The target is a DUF5634 family protein from Bacillales.

Target sequence: MEFQSREEVIRDLQKQMPSIMDEFDVEEIGVYEEEGEGNHYYMGYTVRKNGHVYMINTPYVKNDKKELTQAEETWTIQEEEGESKGYRSLNEVFQKINEKTLH

Starting minibinder sequence: RLRIARARLEPDDELPGDVIPVEIEAVDEDGEERLHYFLTRDDAAVDLDLPQGRVRYAIRFGRTGDDLEIVDVVEVFRRR

This is the structural model for those sequences.
């Protein structure tokens, strides 16, 4: 298990933002984080695409020093109407988002 | 209630010319400060969705040079 500080995880997420924005043609992207119950922590992005806002995140767990390691290598898409889980990559996430915006 | 302490555009030479970095310092009623970093492609109007805690806020900004002034803050969604 490799643990990172919260700040290191944020920095890594921020470094990927320009590539994500370009590759998936999103209008706006920011880092998303949310404390969960117990030692759970969720991190990822808030994205705007085709006028709709999505929160996409992956689960982390904290150790006694509040350092983070990824609990699962899957992404969740959250929006106002609900969430869907189990995406194994950002490509899968944005395939799903694109399906929603084409309707 | 969320308070925006500062919001401004943060130019970055390493980004494409149509990508605009935005930095927002937000403080909740418990005094917890978070620094939010966004990239956007819209320099005519800046509307940001900012999640903090169990609430997602829509924040509209008016632009004055490199500075952003808060025009409106609306709670959009609250998770139970």
């Amino acid at each position: 298990m490799e643990f990172q500080s919260r700040e290191e995880v944020i920095r890594d997420l921020q470094k990927q933002m320009p590539s994500i924005m370009d590759e998936f043609d999103v209008e706006e992207i920011g880092v998303y984080e949310e404390e969960g119950e117990g030692n759970h922590y969720y991190m990822g992005y808030t994205v705007r695409k085709n006028g709709h806002v999505y929160m996409i995140n992956t689960p982390y767990v904290k150790n006694d020093k509040k350092e983070l390691t990824q609990a699962e290598e899957t992404w969740t898409i959250q929006e106002e109407e609900g969430e869907s889980k189990g995406y194994r990559s950002l490509n899968e996430v944005f395939q799903k988002i694109n399906e929603k915006t084409l309707h | 209630r969320l308070r925006i302490a500062r919001a401004r555009l943060e130019p970055d030479d390493e980004l494409p010319g149509d990508v605009i970095p935005v930095e927002i310092e937000a403080v909740d009623e418990d005094g917890e400060e978070r620094l939010h970093y966004f990239l956007t492609r819209d320099d005519a109007a800046v509307d940001l969705d900012l999640p903090q805690g169990r609430v997602r806020y829509a924040i509209r900004f008016g632009r004055t040079g490199d500075d952003l002034e808060i025009v409106d803050v609306v709670e959009v969604f609250r998770r139970r």

Every structure and outcome here is a computational prediction, and none has been tested by experiment.

The first candidate makes two swaps in the binder, V19I and P21A, and comes out ahead in the prediction. Binder residue 19 lies in a loop and rests against the target's helical M21 as either valine or isoleucine, while residue 21, in strand 2, has no lasting target contact in either form. Elsewhere, binder D49 gains packing with target E28, and binder P51 with target T46. Isoleucine may cover the methionine better, or alanine may suit a strand better than proline, but the two effects cannot be separated. Both swaps are kept, and this design becomes the incumbent, the standard for the next comparison.

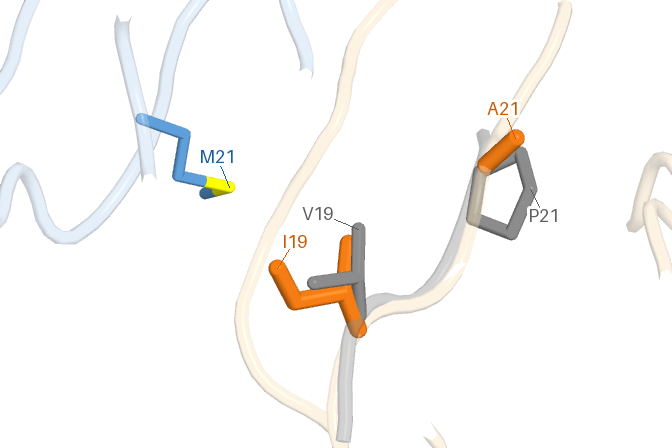
V19I and P21A with target M21, showing old side chains in gray, new ones in orange and the target in blue. Each close-up shows one of several predicted models, with close polar atoms joined by dashes; only those that persist from model to model count as bonds in the text.

Combining F38I with R56L brings a large predicted loss. In the incumbent, F38 on binder strand 3 lies over target E28 and G30, while R56 on strand 5 touches target V53 and forms a salt bridge with target E80. The candidate cannot be placed reliably on the target, so there are no new contacts to read. Losing the ring, the charge or both could be responsible.

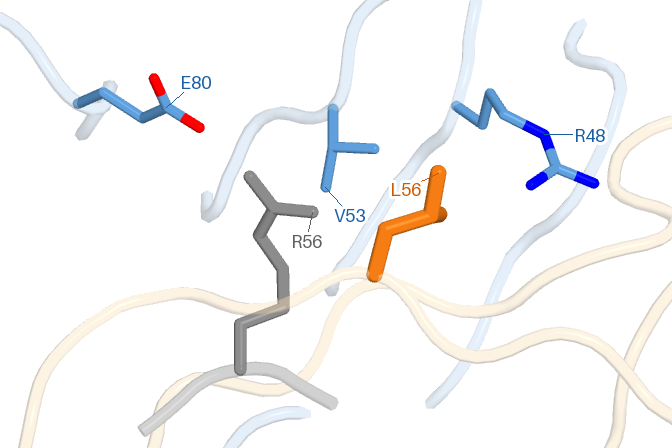
R56L laid onto the incumbent's pose, with target R48, V53 and E80.

D49L, on binder strand 4, is computed to be unfavorable. The aspartate has mixed surroundings: it pairs with target R48 and touches target V53, but also packs against the similarly charged target E28, to which its backbone makes a hydrogen bond. Leucine keeps only the V53 contact, and binder R56 lets go of target V53 and E80. In this setting, relief from charge repulsion apparently does not repay the lost interactions.

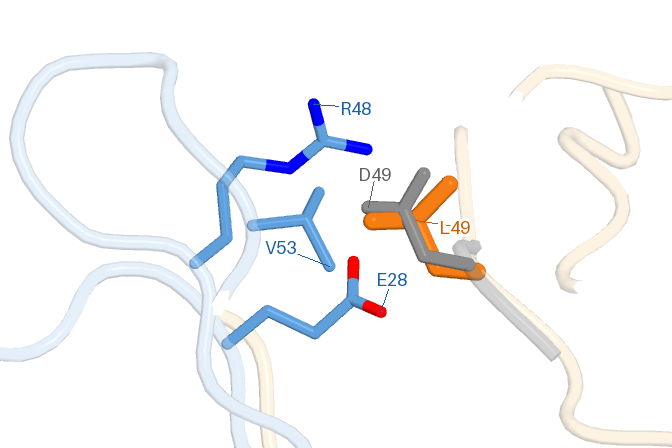
D49L beside target E28, R48 and V53.

The swap Y37P, in binder strand 3, comes out behind in the prediction. Tyrosine leans on the target's helical Q14 and M17. Proline keeps Q14, trades M17 for target I10 and V31, and makes a main-chain hydrogen bond with V31. Meanwhile, binder D49 stops packing against target E28. The new contacts look reasonable, and they do not by themselves account for the loss.

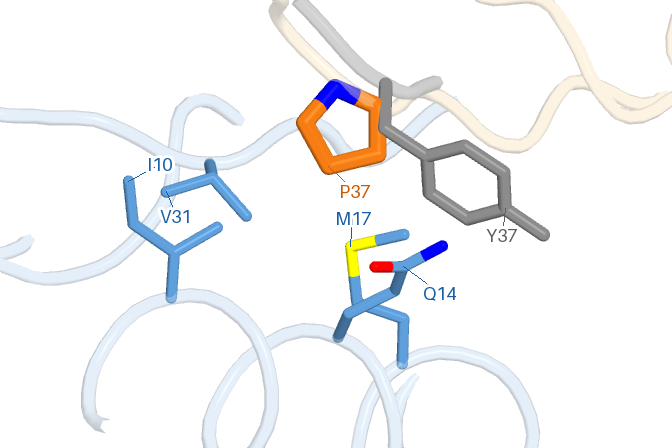
Y37P among target I10, Q14, M17 and V31.

When Y37P is joined by R8E and G53N, predicted affinity is again lower than the incumbent's. Binder positions 8, in strand 1, and 53, in a loop, make no persistent target contact before or after. The proline meets target Q14 and V31, with the same main-chain bond. Salt bridges from binder R56 to target E80 and from binder R79 to target E34 disappear, which may contribute, though no single swap can be blamed.

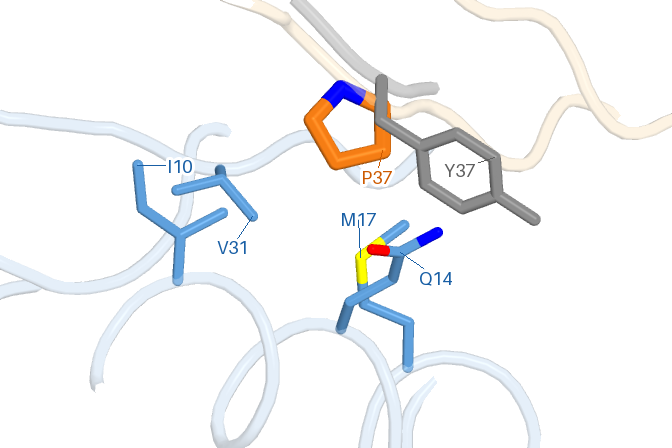
Y37P in this candidate, with target I10, Q14, M17 and V31.

R63Q, on binder strand 5, comes out far behind in the prediction. Neither the arginine nor the glutamine holds a contact with the target, and the only change at the interface is that binder D49 no longer packs against target E28. The contacts do not explain so large a drop. A position that does not touch the target is not automatically free to change.

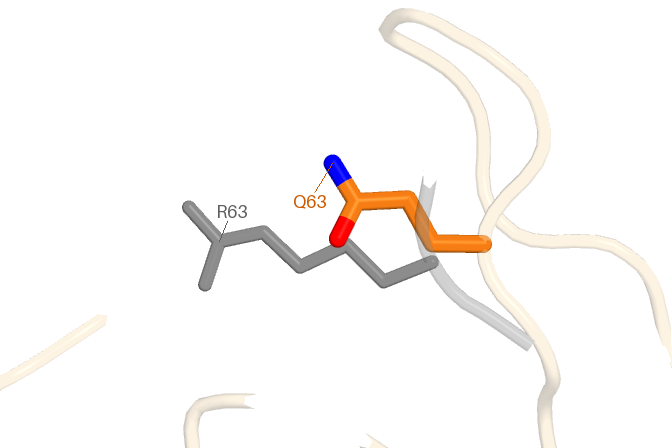
R63Q, with no target residue near enough to draw.

The pair A45P and D47I gives a predicted loss. Binder loop position 45 has no stable target contact either way. On strand 4, D47 makes a backbone hydrogen bond to target R48, whereas isoleucine only grazes target E28. Binder F38 and D49 also lose their packing against E28. Either the rigid proline or the branched isoleucine might alter how this stretch of chain meets the target.

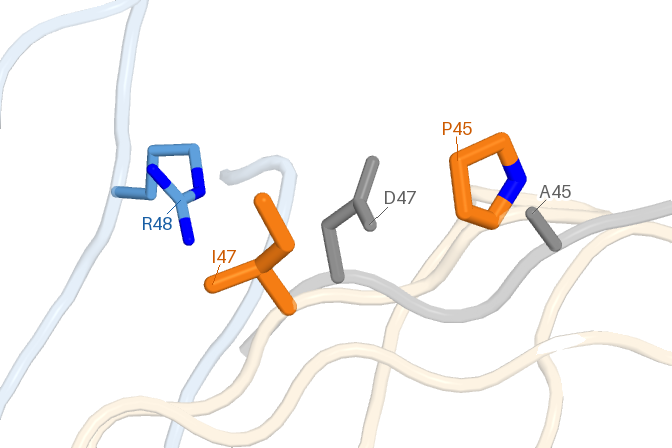
D47I and A45P with target R48.

Next, D49L is paired with V76L, and the combination is computed to be unfavorable. This time binder L49 keeps the backbone bond to target E28 and reaches target T46, V53 and M55, a plausible home for a nonpolar side chain. Position 76, on binder strand 6, makes no regular contact with either side chain. The salt bridges from binder D49 to target R48 and binder R56 to target E80 are both gone, and their loss may outweigh the added packing.

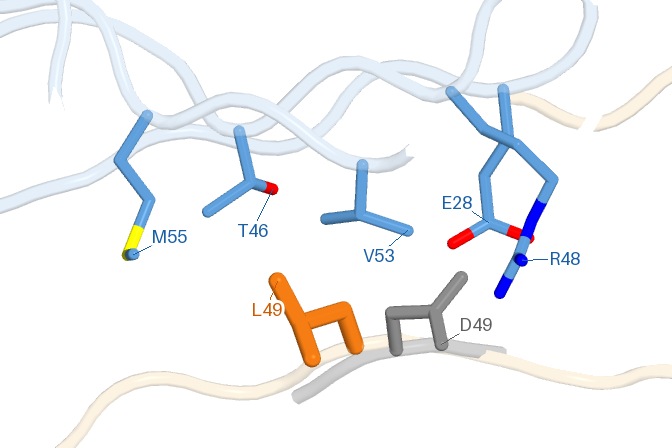
D49L with target E28, T46, R48, V53 and M55.

A candidate carrying I19V, D47E and L48M has lower predicted affinity. Back at valine, binder residue 19 still touches target M21, and methionine at binder position 48 lies against target E28 as leucine does. Glutamate at 47 merely brushes target E28 and R48, without the aspartate's backbone bond to R48. That missing bond is one possible cost and the smaller residue at 19 is another, so even conservative swaps deserve care.

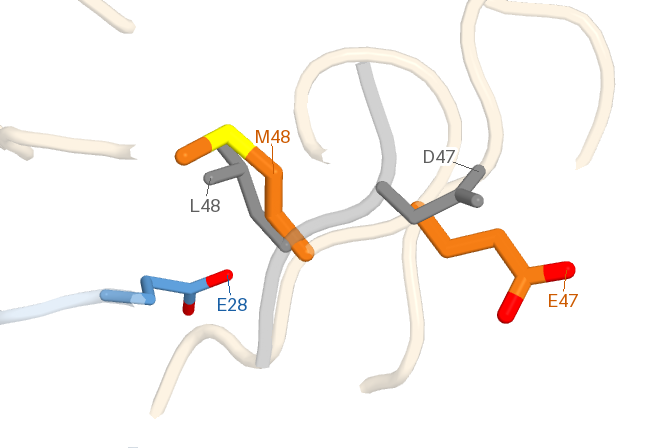
L48M and D47E near target E28.

Together, D47I and D49L come out behind in the prediction. Binder I47 packs against target R48 and shifts its backbone hydrogen bond from that residue to target E28, while binder L49 touches only target V53 and M55. Binder F38 loses target E28, and binder P51 loses target T46. Removing both acidic side chains near the target's arginine may cost more than the new packing returns.

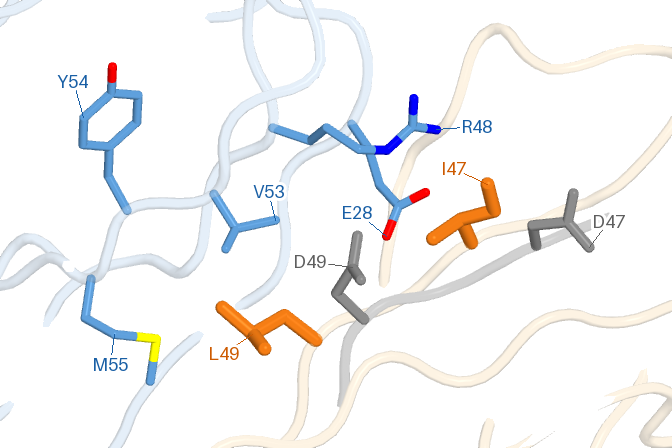
D49L and D47I with target E28, R48, V53, Y54 and M55.

R56L on its own is a predicted gain. The leucine maintains the binder's contact with target V53 and gives up the salt bridge to target E80. Binder F77 now reaches target M55 and E79, and binder Y37 gains a main-chain bond with target V31, although binder D47 loses its bond to target R48. A compact nonpolar residue seems to suit the target's V53 and M55 patch better than a long charged one. The result also suggests that the earlier loss with F38I and R56L involves the isoleucine. R56L joins the incumbent.

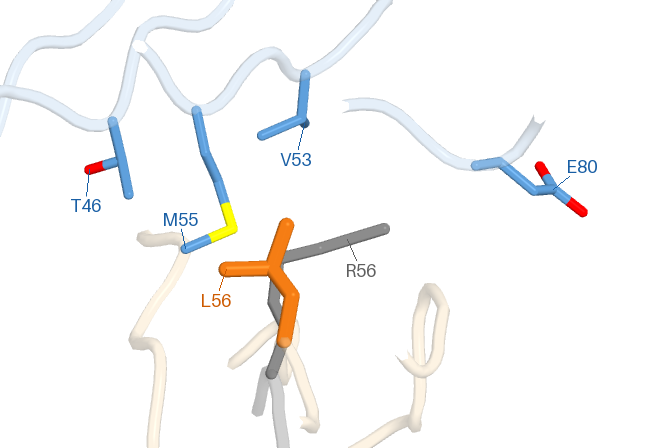
R56L with target T46, V53, M55 and E80.

F38K is computed to be strongly unfavorable. The binder's phenylalanine covers target E28 and G30, and with lysine there, no dependable binding arrangement emerges. A positive charge beside a glutamate might sound attractive, but glycine has no side chain and leaves a bare patch of the target's sheet. That patch is probably better covered by a nonpolar group than by a charge that must shed water to fit.

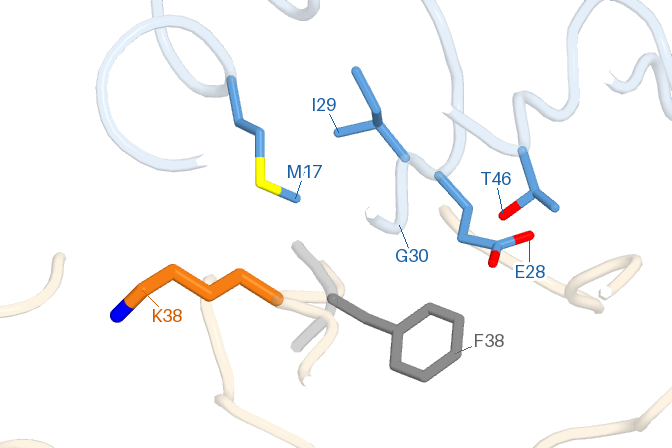
F38K laid onto the incumbent's pose, with target M17, E28, I29, G30 and T46.

With L56M and F77L, predicted affinity is much lower. Binder residue 56 moves its contact from target V53 to M55. On binder strand 6, F77 spans target M55, E79 and E80, whereas leucine reaches only E80. Losing the broad aromatic face is a plausible cause, but the methionine may share responsibility.

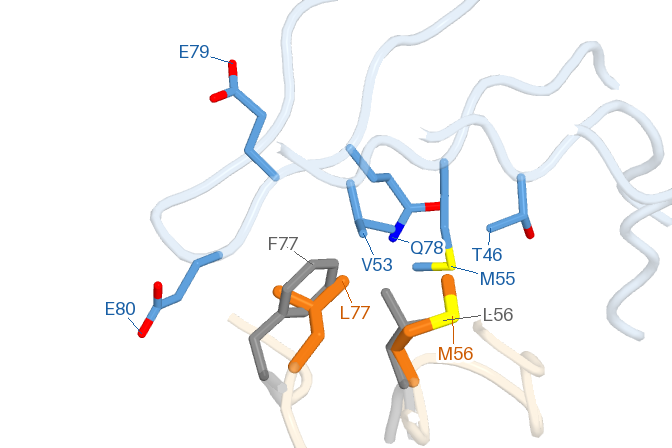
F77L and L56M with target T46, V53, M55, Q78, E79 and E80.

Y37P and D49L now appear together, and the candidate comes out ahead in the prediction. Binder P37 exchanges the tyrosine's contact with target M17 for target I10 and V31, retaining Q14 and the main-chain bond to V31. Proline has no amide hydrogen, but its carbonyl can still accept such a bond. Binder L49 gives up the salt bridge, keeps its backbone bond to target E28 and nestles among target E28, T46, R48 and V53, probably against the carbon stems of the charged residues. Binder E23 also gains a salt bridge to target R11, and binder H36 a hydrogen bond to the backbone of target V31.

Each swap loses when made alone in the earlier incumbent, so their value appears to depend on each other, on the binder's L56, or on both. The two are carried forward.

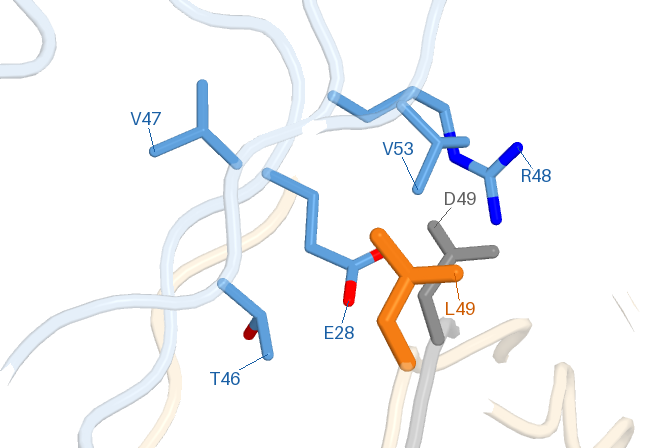
D49L among target E28, T46, V47, R48 and V53.

Pairing L15E with F38K produces a large predicted loss. The incumbent's loop residue L15 rests on target P18, and its F38 on target G30. Both swaps put a charge where there is a nonpolar contact, and the prediction finds no trustworthy placement for the binder. Since F38K is already damaging alone, this candidate says little about L15E itself.

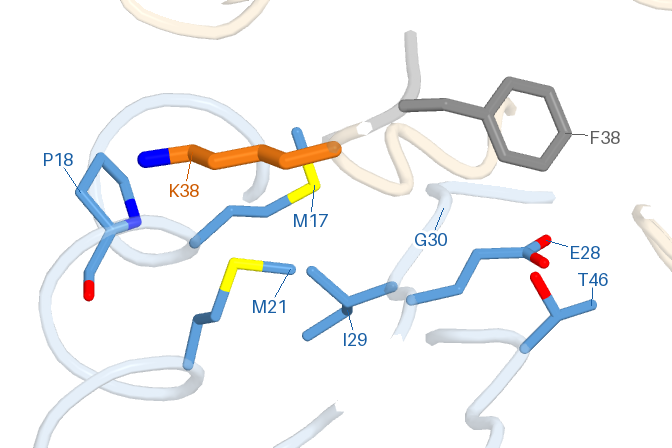
F38K overlaid on the incumbent's pose, with target M17, P18, M21, E28, I29, G30 and T46.

The trio D18S, F38I and V46I is computed to be favorable. Binder I38 touches both E28 and G30 on the target, where the incumbent's phenylalanine touches only G30, and binder D47 recovers its backbone bond to target R48. Binder positions 18, in a loop, and 46, in strand 4, have no sustained target contact before or after. Isoleucine is nonpolar and well suited to strands, yet F38I is also part of an earlier large loss. Any benefit from it presumably depends on the surrounding sequence, and the other two swaps may act indirectly. All three enter the incumbent.

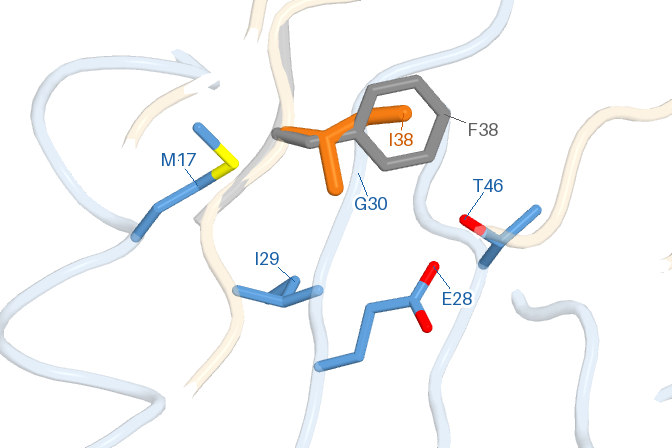
F38I with target M17, E28, I29, G30 and T46.

H36F, in binder strand 3, falls far behind in the prediction. Histidine makes a hydrogen bond to the backbone of target V31 and lies against target Y32. Phenylalanine holds no lasting contact, and the binder shifts its position on the target. Its ring has no nitrogen with which to make that bond, which suggests that the histidine helps align the two proteins.

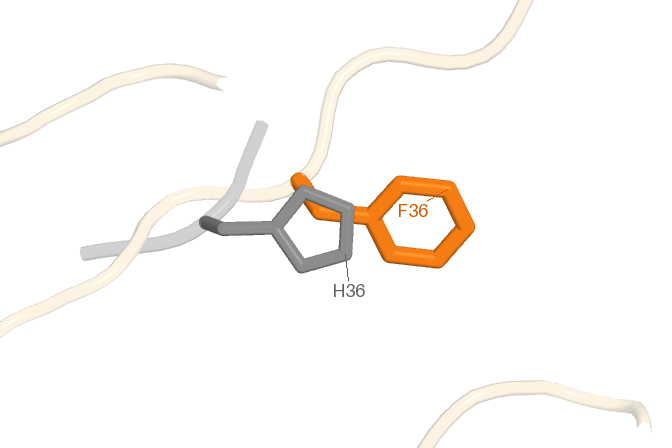
H36F, with the old binder laid onto the new pose and no target residue close enough to draw.

The reversal L49D gives much lower predicted affinity. The binder's leucine sits among target E28, T46, R48 and V53, and with aspartate restored, the complex has no reliably predicted arrangement. Aspartate is preferred here in the earlier designs with binder R56, so it is not inherently unsuitable. The accumulated swaps seem to have made the interface reliant on leucine's packing, or less tolerant of a negative charge beside target E28.

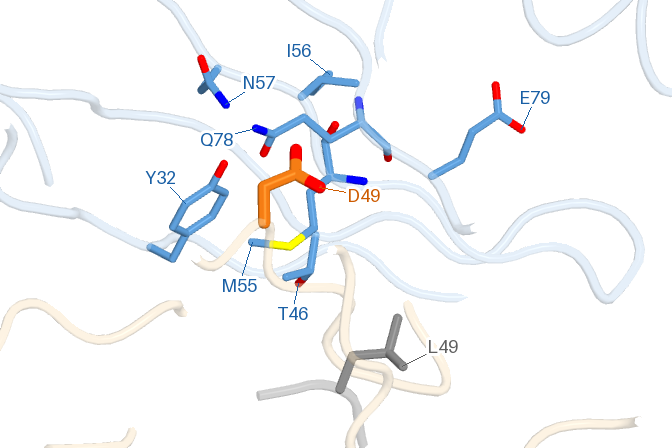
L49D laid onto the incumbent's pose, with target Y32, T46, M55, I56, N57, Q78 and E79.

The best design overall carries D18S, V19I, P21A, Y37P, F38I, V46I, D49L and R56L. It comes out far ahead of the starting design in the prediction, and its interface is modelled with confidence.

Final sequence: RLRIARARLEPDDELPGSIIAVEIEAVDEDGEERLHPILTRDDAAIDLLLPQGRVLYAIRFGRTGDDLEIVDVVEVFRRR

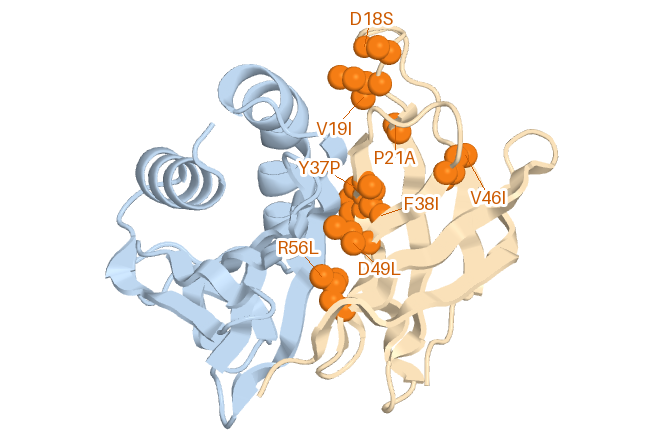
The whole final complex, with the target in pale blue, the binder in pale orange and side chains that differ from the start as orange spheres.

The predictions favor a binder that runs strand 3 and the following loop along the target's E27 to V31 strand, with main-chain bonds from binder P37, L39 and R41. On the target's helical side, they favor nonpolar cover: binder P37 meets target I10 and Q14, while binder L15, I19 and L39 share target M17, P18 and M21. Binder position 36 is best served by a hydrogen-bonding histidine among the residues tried, and position 38 by a hydrophobic side chain over target G30.

Across the target's sheet, the favored design sets L49, P51, L56, V76 and the aromatic F77 against the patch around target T46, V53 and M55, and keeps D47 with its backbone bond to target R48. Salt bridges join binder E23, E32, R34 and R79 to target R11, R6, E33 and E34 respectively, although no swap tests them directly.

The predictions disfavor lysine at binder position 38, phenylalanine at 36, glutamine at 63 and, in the final setting, aspartate at 49. Candidates replacing binder D47 or F77 also lose, though always alongside other swaps. Finally, the binder's P37, I38 and L49 are favored in combination with the other retained changes, and should not be expected to help in every background.